# Nanobody substitutions against a Flammeovirga RNA polymerase alpha domain protein

The target was an RNA polymerase alpha subunit C-terminal domain-containing protein from Flammeovirga.

Target sequence: MLEYSKIILKKVSFDRHLFLKELRKSLGILSINEVLSLRSWGKITFPKFAFMIQNECNKQISTYALVG

Starting nanobody binder, numbered sequentially along the chain: QVQLQESGGGLVQAGGSLRLSCAASGSTDGILFTGWYRQAPGKEREFVATIFSGGDTGYADSVKGRFTISRDNAKNTVYLQMNSLKPEDTAVYYCAVLTLGRSGSSGLTTYWGQGTQVTVSS

Computed backbone of the complex, before any changes:
């Protein structure tokens, strides 16, 4: 799932809105460890989207307190 | 392992401000983040704001721009500055710590404080 998400995000990186849409889809299916990995990789790979990636990933990670 | 003590709740008029504190004691190994969650009467507990061990923050959309989370590492204390308070912010506010242990994905442990009441009157 994580590797598939990376492929999709690369393909849509030309468009901020589409990138955000696909990022949110990925976050809905990834595990906490995969989201942590995606955050680090994404900030390095797409520096123009680093703030967006950090915000969306951190929001998703923060919800794990409610299930644990 | 981790004990959390919230303080700073109270009654405030709409448009007002409060600052919540969460003091942590005990073992801090494996902490991924510390955060604030809230539960209004008749509703489920919801995410408000978090600060990660690396300093990154996260906010629920409903509080972004109005609430600021911060940390004083010397005091092992996390703060929530709540500005422009609205009646819908009325809830019990809980401090929480999520630890990421070595026992795989099932090793997540959340430690909760007792909660502090915030009441915003119109």
């Amino acid at each position: 799932m994580l590797e598939y998400s990376k492929i999709i995000l690369k393909k849509v990186s030309f468009d901020r809105h589409l990138f955000l849409k696909e990022l949110r889809k990925s976050l809905g299916i990834l595990s906490i460890n995969e989201v942590l990995s995606l955050r680090s990789w994404g900030k390095i790979t797409f520096p123009k989207f680093a703030f967006m990636i950090q915000n969306e990933c951190n929001k998703q990670i923060s919800t794990y307190a409610l299930v644990g | 392992q981790v004990q959390l003590q919230e303080s700073g709740g109270g009654l405030v008029q709409a448009g007002g401000s409060l600052r919540l504190s969460c003091a942590a004691s005990g073992s801090t190994d494996g902490i991924l983040f510390t955060g604030w969650y809230r539960q209004a009467p008749g509703k489920e507990r919801e995410f408000v704001a978090t600060i990660f061990s690396g300093g990154d923050t996260g906010y629920a959309d409903s509080v972004k721009g109005r609430f600021t989370i911060s940390r004083d590492n010397a005091k092992n204390t996390v703060y929530l500055q709540m500005n422009s308070l609205k009646p819908e912010d009325t809830a019990v506010y809980y401090c929480a710590v999520l630890t990421l242990g070595r026992s795989g994905s099932s090793g997540l442990t959340t430690y909760w404080g007792q909660g502090t009441q915030v009441t915003v009157s119109s």

All structures and effects reported here were computational predictions, and none was confirmed by experiment.

## CDR1 and CDR2 along the target's C-terminal helix

The F33Y variant of the binder was predicted to keep its affinity. In CDR1, Phe33 packed against target Ile61, Ser62 and Ala65. Tyrosine preserved this packing and added hydrogen bonds to the backbone of the same residues, while binder Trp112 reached target Ala65. The new bonds may only have repaid the cost of removing a hydroxyl from water. The starting sequence remained the current lead.

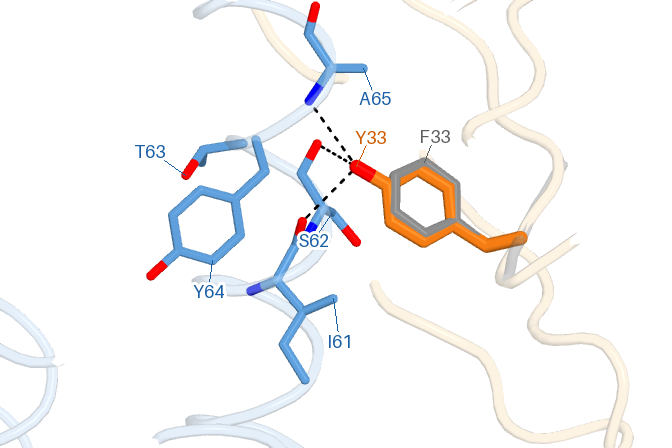
F33Y near target residues Ile61 to Ala65, with the old side chain in gray, the new one in orange and the target's residues in blue. Here and below, any dashes link polar atoms that lie close in one sampled model; the text counts only contacts that most of the models share.

With D56E, binding was expected to decrease relative to the current lead. Asp56 in CDR2 formed a salt bridge with target Lys43 and rested against target Gln54. Glutamate kept the Gln54 contact but lost the bridge, although binder Trp112 again reached target Ala65. The charge was unchanged, so the longer side chain probably placed it less well.

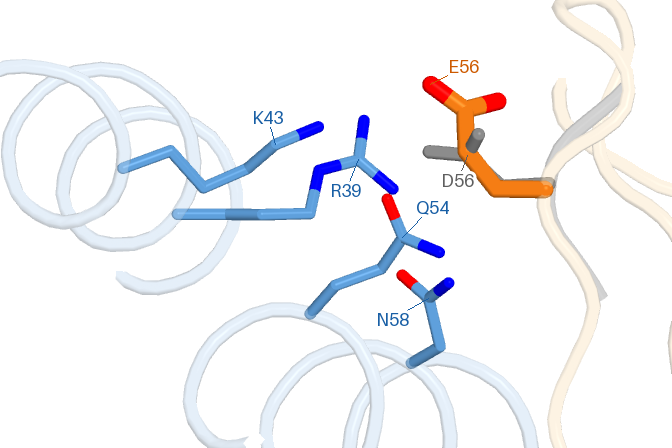
D56E with target Arg39, Lys43, Gln54 and Asn58.

## CDR3 and the hydrophobic surface

In terms of predicted binding, L108I was an improvement over the current lead. Leu108 in CDR3 contacted only target Ile32, whereas isoleucine also reached target Tyr64. Binder Leu98 and Trp112 gained packing against target Ala65, and binder Thr110 lost its hydrogen bond to that residue's backbone. The broader nonpolar contact apparently outweighed the lost bond, and this design became the current lead.

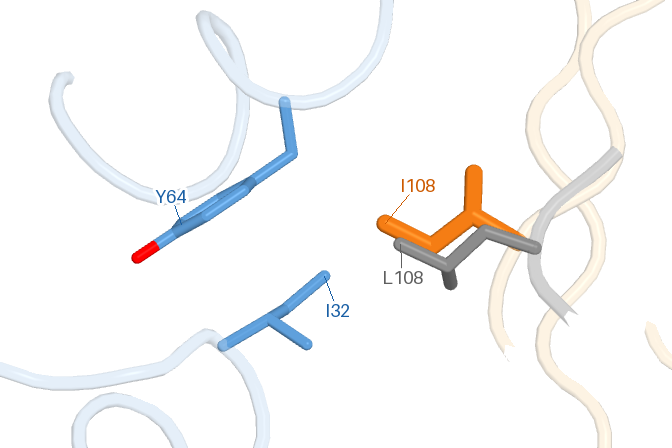
L108I with target Ile32 and Tyr64.

With the current lead as the baseline, T110H lowered the computed affinity. Thr110 in CDR3 sat against target Ala65, while histidine only grazed target Tyr64, Ala65, Val67 and Gly68. The larger polar ring seemed unable to reproduce the close fit of threonine.

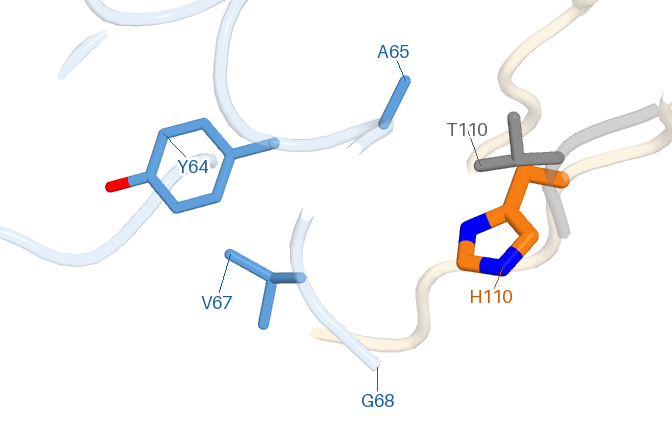
T110H with target Tyr64, Ala65, Val67 and Gly68.

The S103L variant was predicted to retain the affinity of the current lead. Neither serine nor leucine at this CDR3 position made a persistent contact with the target, so the added hydrophobic surface had no evident partner. Binder Leu32 picked up a contact with target Ile32, but the substitution was not kept.

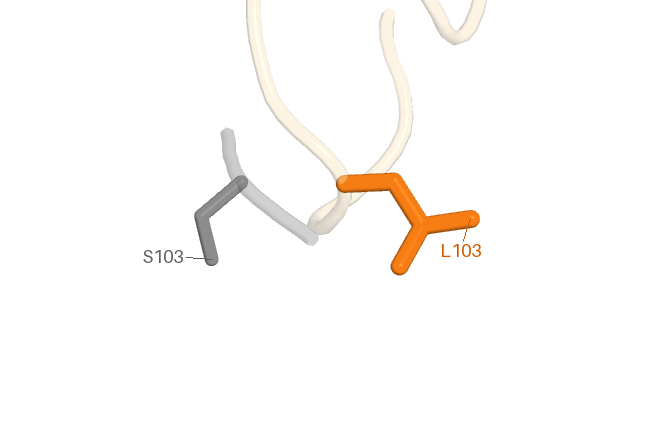
S103L, with no target residue close enough to be drawn.

## CDR2 around target Asn58 and Lys59

Binding of the Y59W design was expected to stay level with the current lead. Tyr59 in CDR2 only brushed target Asn55 and Lys59, and the larger tryptophan did no more. Binder Asp56 lost its packing against target Gln54 at no apparent cost. Tyrosine was retained.

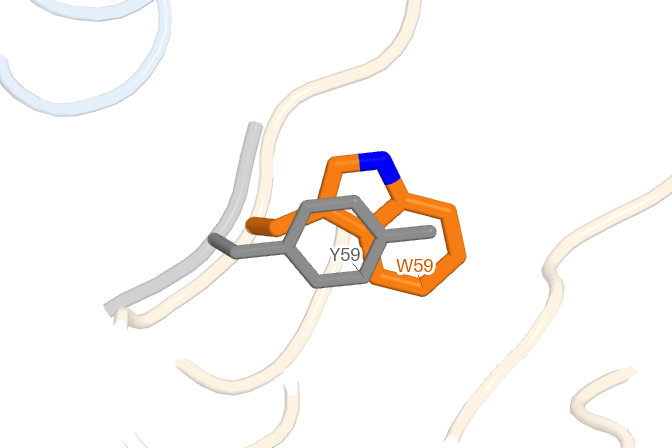
Y59W, with no target residue near enough to appear.

For modelled binding, T57Y was neither a gain nor a loss. Thr57 in CDR2 hydrogen-bonded to target Asn58 through its own backbone, and tyrosine did the same, which probably explained the tolerance for a very different side chain. Binder Asp56 again lost contact with target Gln54. The current lead was unchanged.

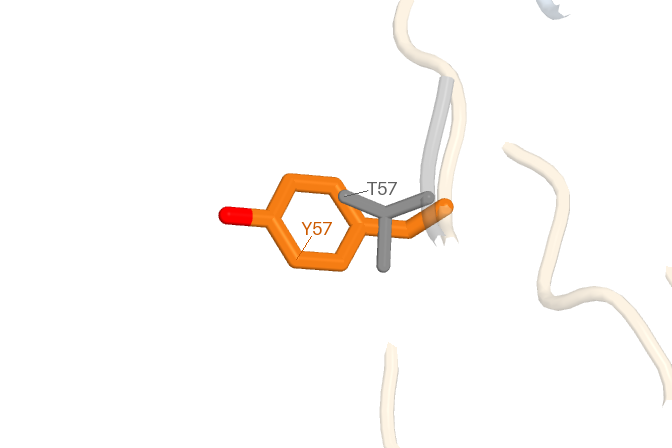
T57Y, shown without target residues because none lay close enough.

Against the current lead, T50Y reduced the predicted affinity. Thr50 in CDR2 both packed against target Ser62 and hydrogen-bonded to it. Tyrosine contacted target Asn58 and Ser62 but gave up the bond. Binder Asp56 exchanged its salt bridge with target Lys43 for a hydrogen bond to target Gln54, and binder Phe33 and Phe47 lost their packing against target Ala65 and Lys59, respectively. These changes suggested that the ring was too large for a site suited to a small hydroxyl-bearing residue.

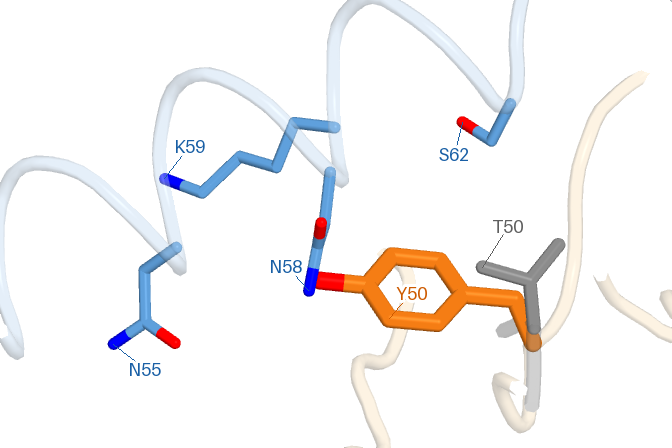
T50Y with target Asn55, Asn58, Lys59 and Ser62.

The G58L variant lost affinity in the prediction. Gly58 in CDR2 made only marginal contact with target Asn58, and leucine packed against both Asn58 and Lys59 of the target. However, binder Phe47 lost its contact with target Lys59, binder Thr50 its packing against target Ser62, and binder Asp56 its salt bridge with target Lys43. Leucine appeared to fill the space at the expense of its neighbors.

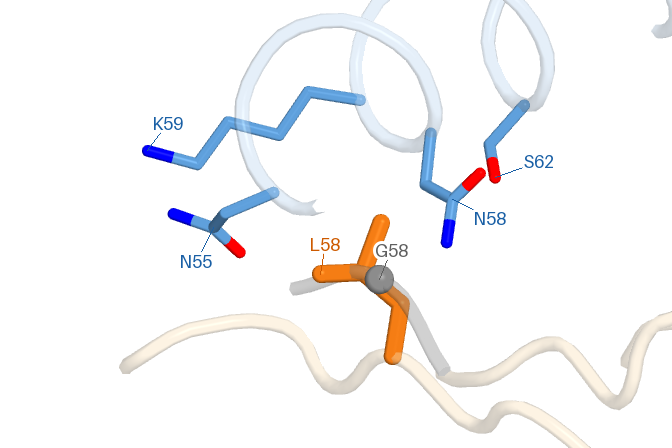
G58L with target Asn55, Asn58, Lys59 and Ser62.

## CDR1 and CDR3 around target Ile32, Ile61 and Tyr64

Once F33M was introduced, binding was expected to fall below that of the current lead. Of the target residues covered by Phe33, methionine kept Ser62 and released Ile61 and Ala65. The hydrogen bonds from binder Thr50 and Thr57 to target Ser62 and Asn58 also disappeared, as did the packing of binder Phe47 against target Lys59. A flexible, unbranched chain may have supported this part of the interface poorly.

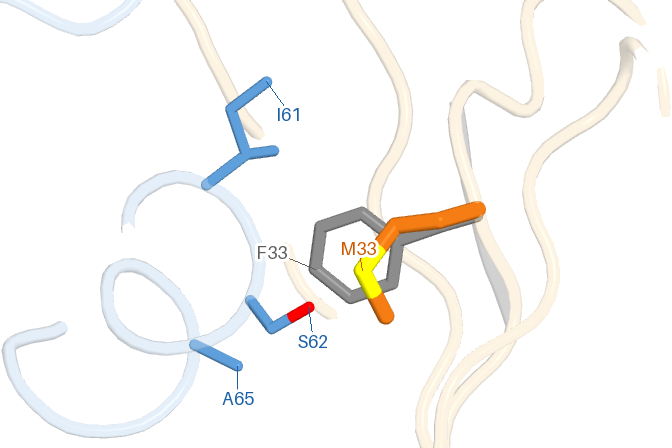
F33M with target Ile61, Ser62 and Ala65.

In terms of computed binding, I108Y was a step forward from the current lead. Tyrosine kept the packing of isoleucine against target Ile32 and Tyr64 and added a hydrogen bond to the Tyr64 backbone. Binder Leu98 gained contact with target Ile32, while binder Asp56 lost its salt bridge with target Lys43 and formed a hydrogen bond to target Asn58. That bridge was thus dispensable here. Tyrosine probably suited the site because it could cover nonpolar surface and satisfy a polar backbone group at once. This design became the current lead.

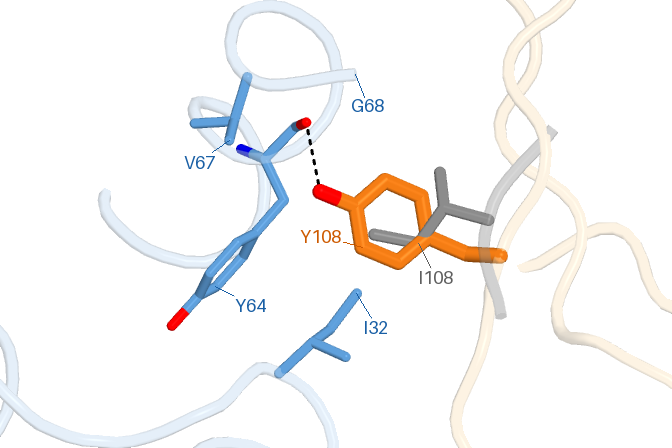
I108Y with target Ile32, Tyr64, Val67 and Gly68.

On the lead carrying Tyr108, S103L kept the predicted affinity at baseline. Like serine, leucine found no lasting partner on the target, and no other contact changed. Serine was retained.

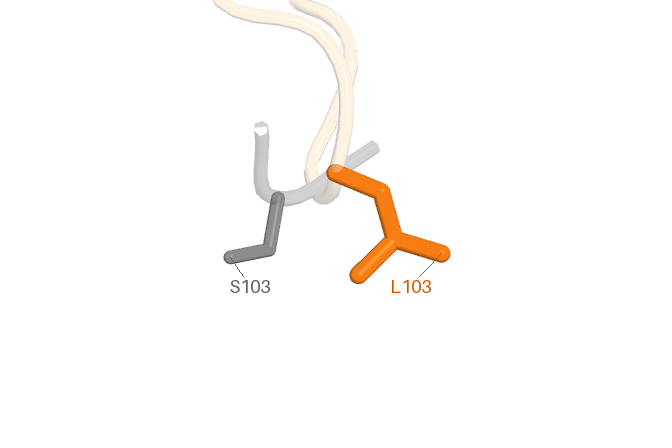
S103L, with no target residue within drawing range.

The F33Y variant of this lead was predicted to lose affinity. As before, tyrosine kept the packing of phenylalanine against target Ile61, Ser62 and Ala65 and hydrogen-bonded to their backbone. This time, the salt bridge between binder framework residue Asp61 and target Lys59 was lost. The local contacts did not explain why a previously neutral substitution was now unfavorable, although the missing bridge may have contributed.

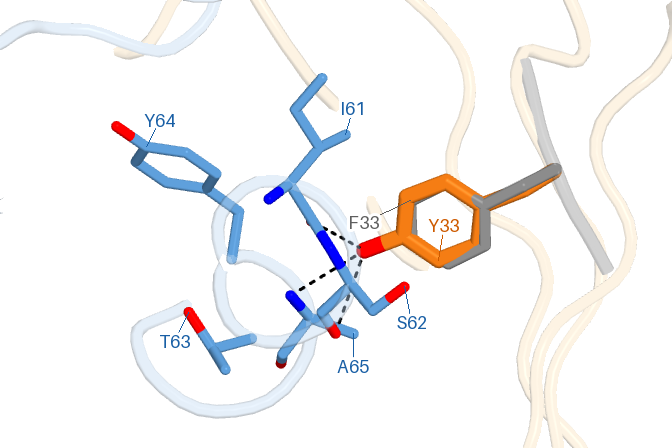
F33Y with the target segment from Ile61 to Ala65.

With L32M, binding was expected to decrease sharply relative to the current lead. Leu32 in CDR1 packed against target Leu36, whereas methionine only skimmed target Ile32, Leu36 and Ile61. Binder Tyr108 lost its hydrogen bond to the target Tyr64 backbone and formed one with target Asn33. Binder Leu98 lost contact with target Ile32, and binder Asp56 lost its bond to target Asn58. The branched shape of leucine may have helped to seat the neighboring CDR3 as well as CDR1.

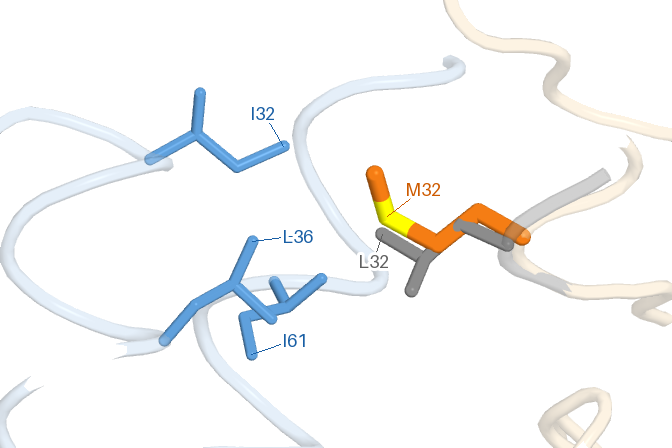
L32M with target Ile32, Leu36 and Ile61.

For predicted binding, F33W was a large step backward. Phenylalanine had fitted against target Ile61, Ser62 and Ala65, but with tryptophan the binder could not be placed reliably, so no new contacts could be assigned. The double ring may have been too bulky for the site.

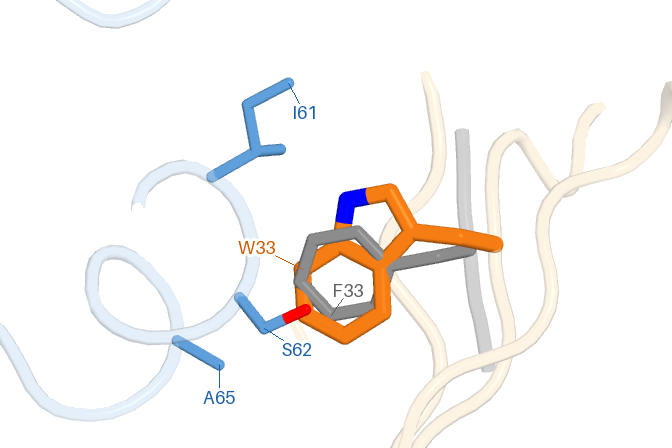
F33W with target Ile61, Ser62 and Ala65.

## CDR positions along the target helices

Taking the current lead as the baseline, G58A raised the modelled affinity. Where glycine had scarcely reached target Asn58, alanine packed against target Asn58 and Lys59. Leucine had reached the same residues in an earlier lead, but alanine did so without the loss of neighboring contacts. A methyl group therefore seemed to match the available space, and this design became the current lead.

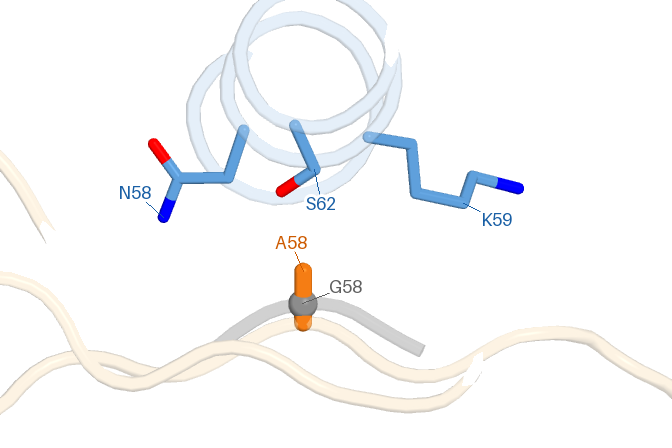
G58A with target Asn58, Lys59 and Ser62.

On the lead carrying Ala58, the S103L variant was predicted to keep its affinity. Neither side chain engaged the target consistently, which again suggested that this CDR3 position lay outside the binding surface. The substitution was not carried forward.

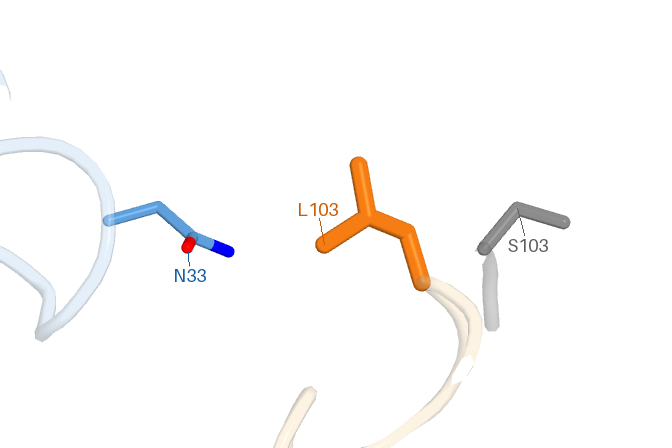
S103L with target Asn33.

Binding of the F33L design was expected to remain level with the current lead. Leucine kept the contact of phenylalanine with target Ile61 but lost those with Ser62 and Ala65, while binder Tyr108 gained packing against target Gly68. An aromatic ring was therefore not essential in the prediction. Unlike methionine, leucine still reached target Ile61, which may explain why it was tolerated. Phenylalanine was retained.

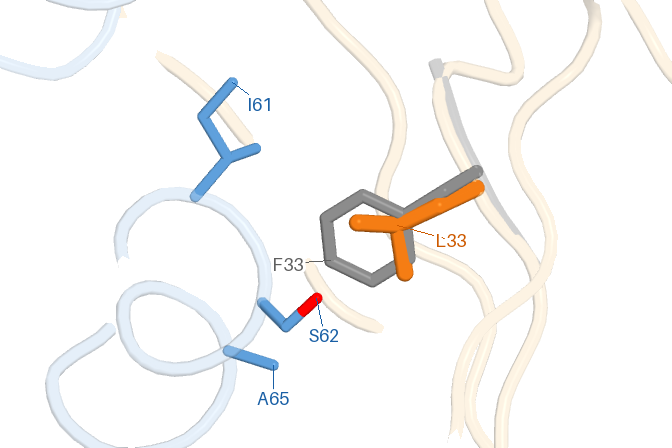
F33L with target Ile61, Ser62 and Ala65.

## The resulting interface

The best design carried G58A/L108Y, with Tyr108 reached by way of isoleucine. It was predicted to bind far better than the starting nanobody, and its interface was modelled with confidence.

Final sequence: QVQLQESGGGLVQAGGSLRLSCAASGSTDGILFTGWYRQAPGKEREFVATIFSGGDTAYADSVKGRFTISRDNAKNTVYLQMNSLKPEDTAVYYCAVLTLGRSGSSGYTTYWGQGTQVTVSS

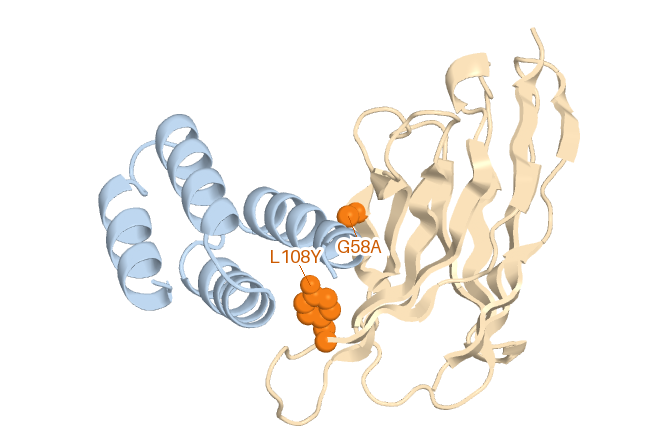
The whole final complex, with the target in pale blue, the binder in pale orange and the side chains that differ from the start as orange spheres.

The predictions favored close coverage of the target's helical surface from Gln54 to Leu66, together with its hydrophobic Ile32 and Leu36. On the binder, position 108 was best served by tyrosine, which joined Leu98 against target Ile32 and Tyr64 and bonded to the Tyr64 backbone. Position 32 favored branched leucine against target Leu36. Position 33 favored a medium-sized nonpolar side chain, phenylalanine or leucine, against target Ile61.

Small residues were preferred at other close contacts: binder Ala58 against target Asn58 and Lys59, Thr50 against target Ser62, and Thr110 against target Ala65. Binder position 56 favored aspartate, which in the final model formed a salt bridge with target Arg39 and a hydrogen bond with target Asn58. Binder framework residues Tyr37, Arg45, Phe47 and Trp112, along with Phe52 in CDR2, also lined the interface but were never varied.

The predictions argued against methionine at binder positions 32 and 33, tryptophan or tyrosine at 33, glutamate at 56, and bulky side chains at 50, 58 and 110. Larger residues at 57, 59 and 103 offered no computed benefit. Overall, added contacts were favored when the side chain fitted the available space and left most of the surrounding packing in place.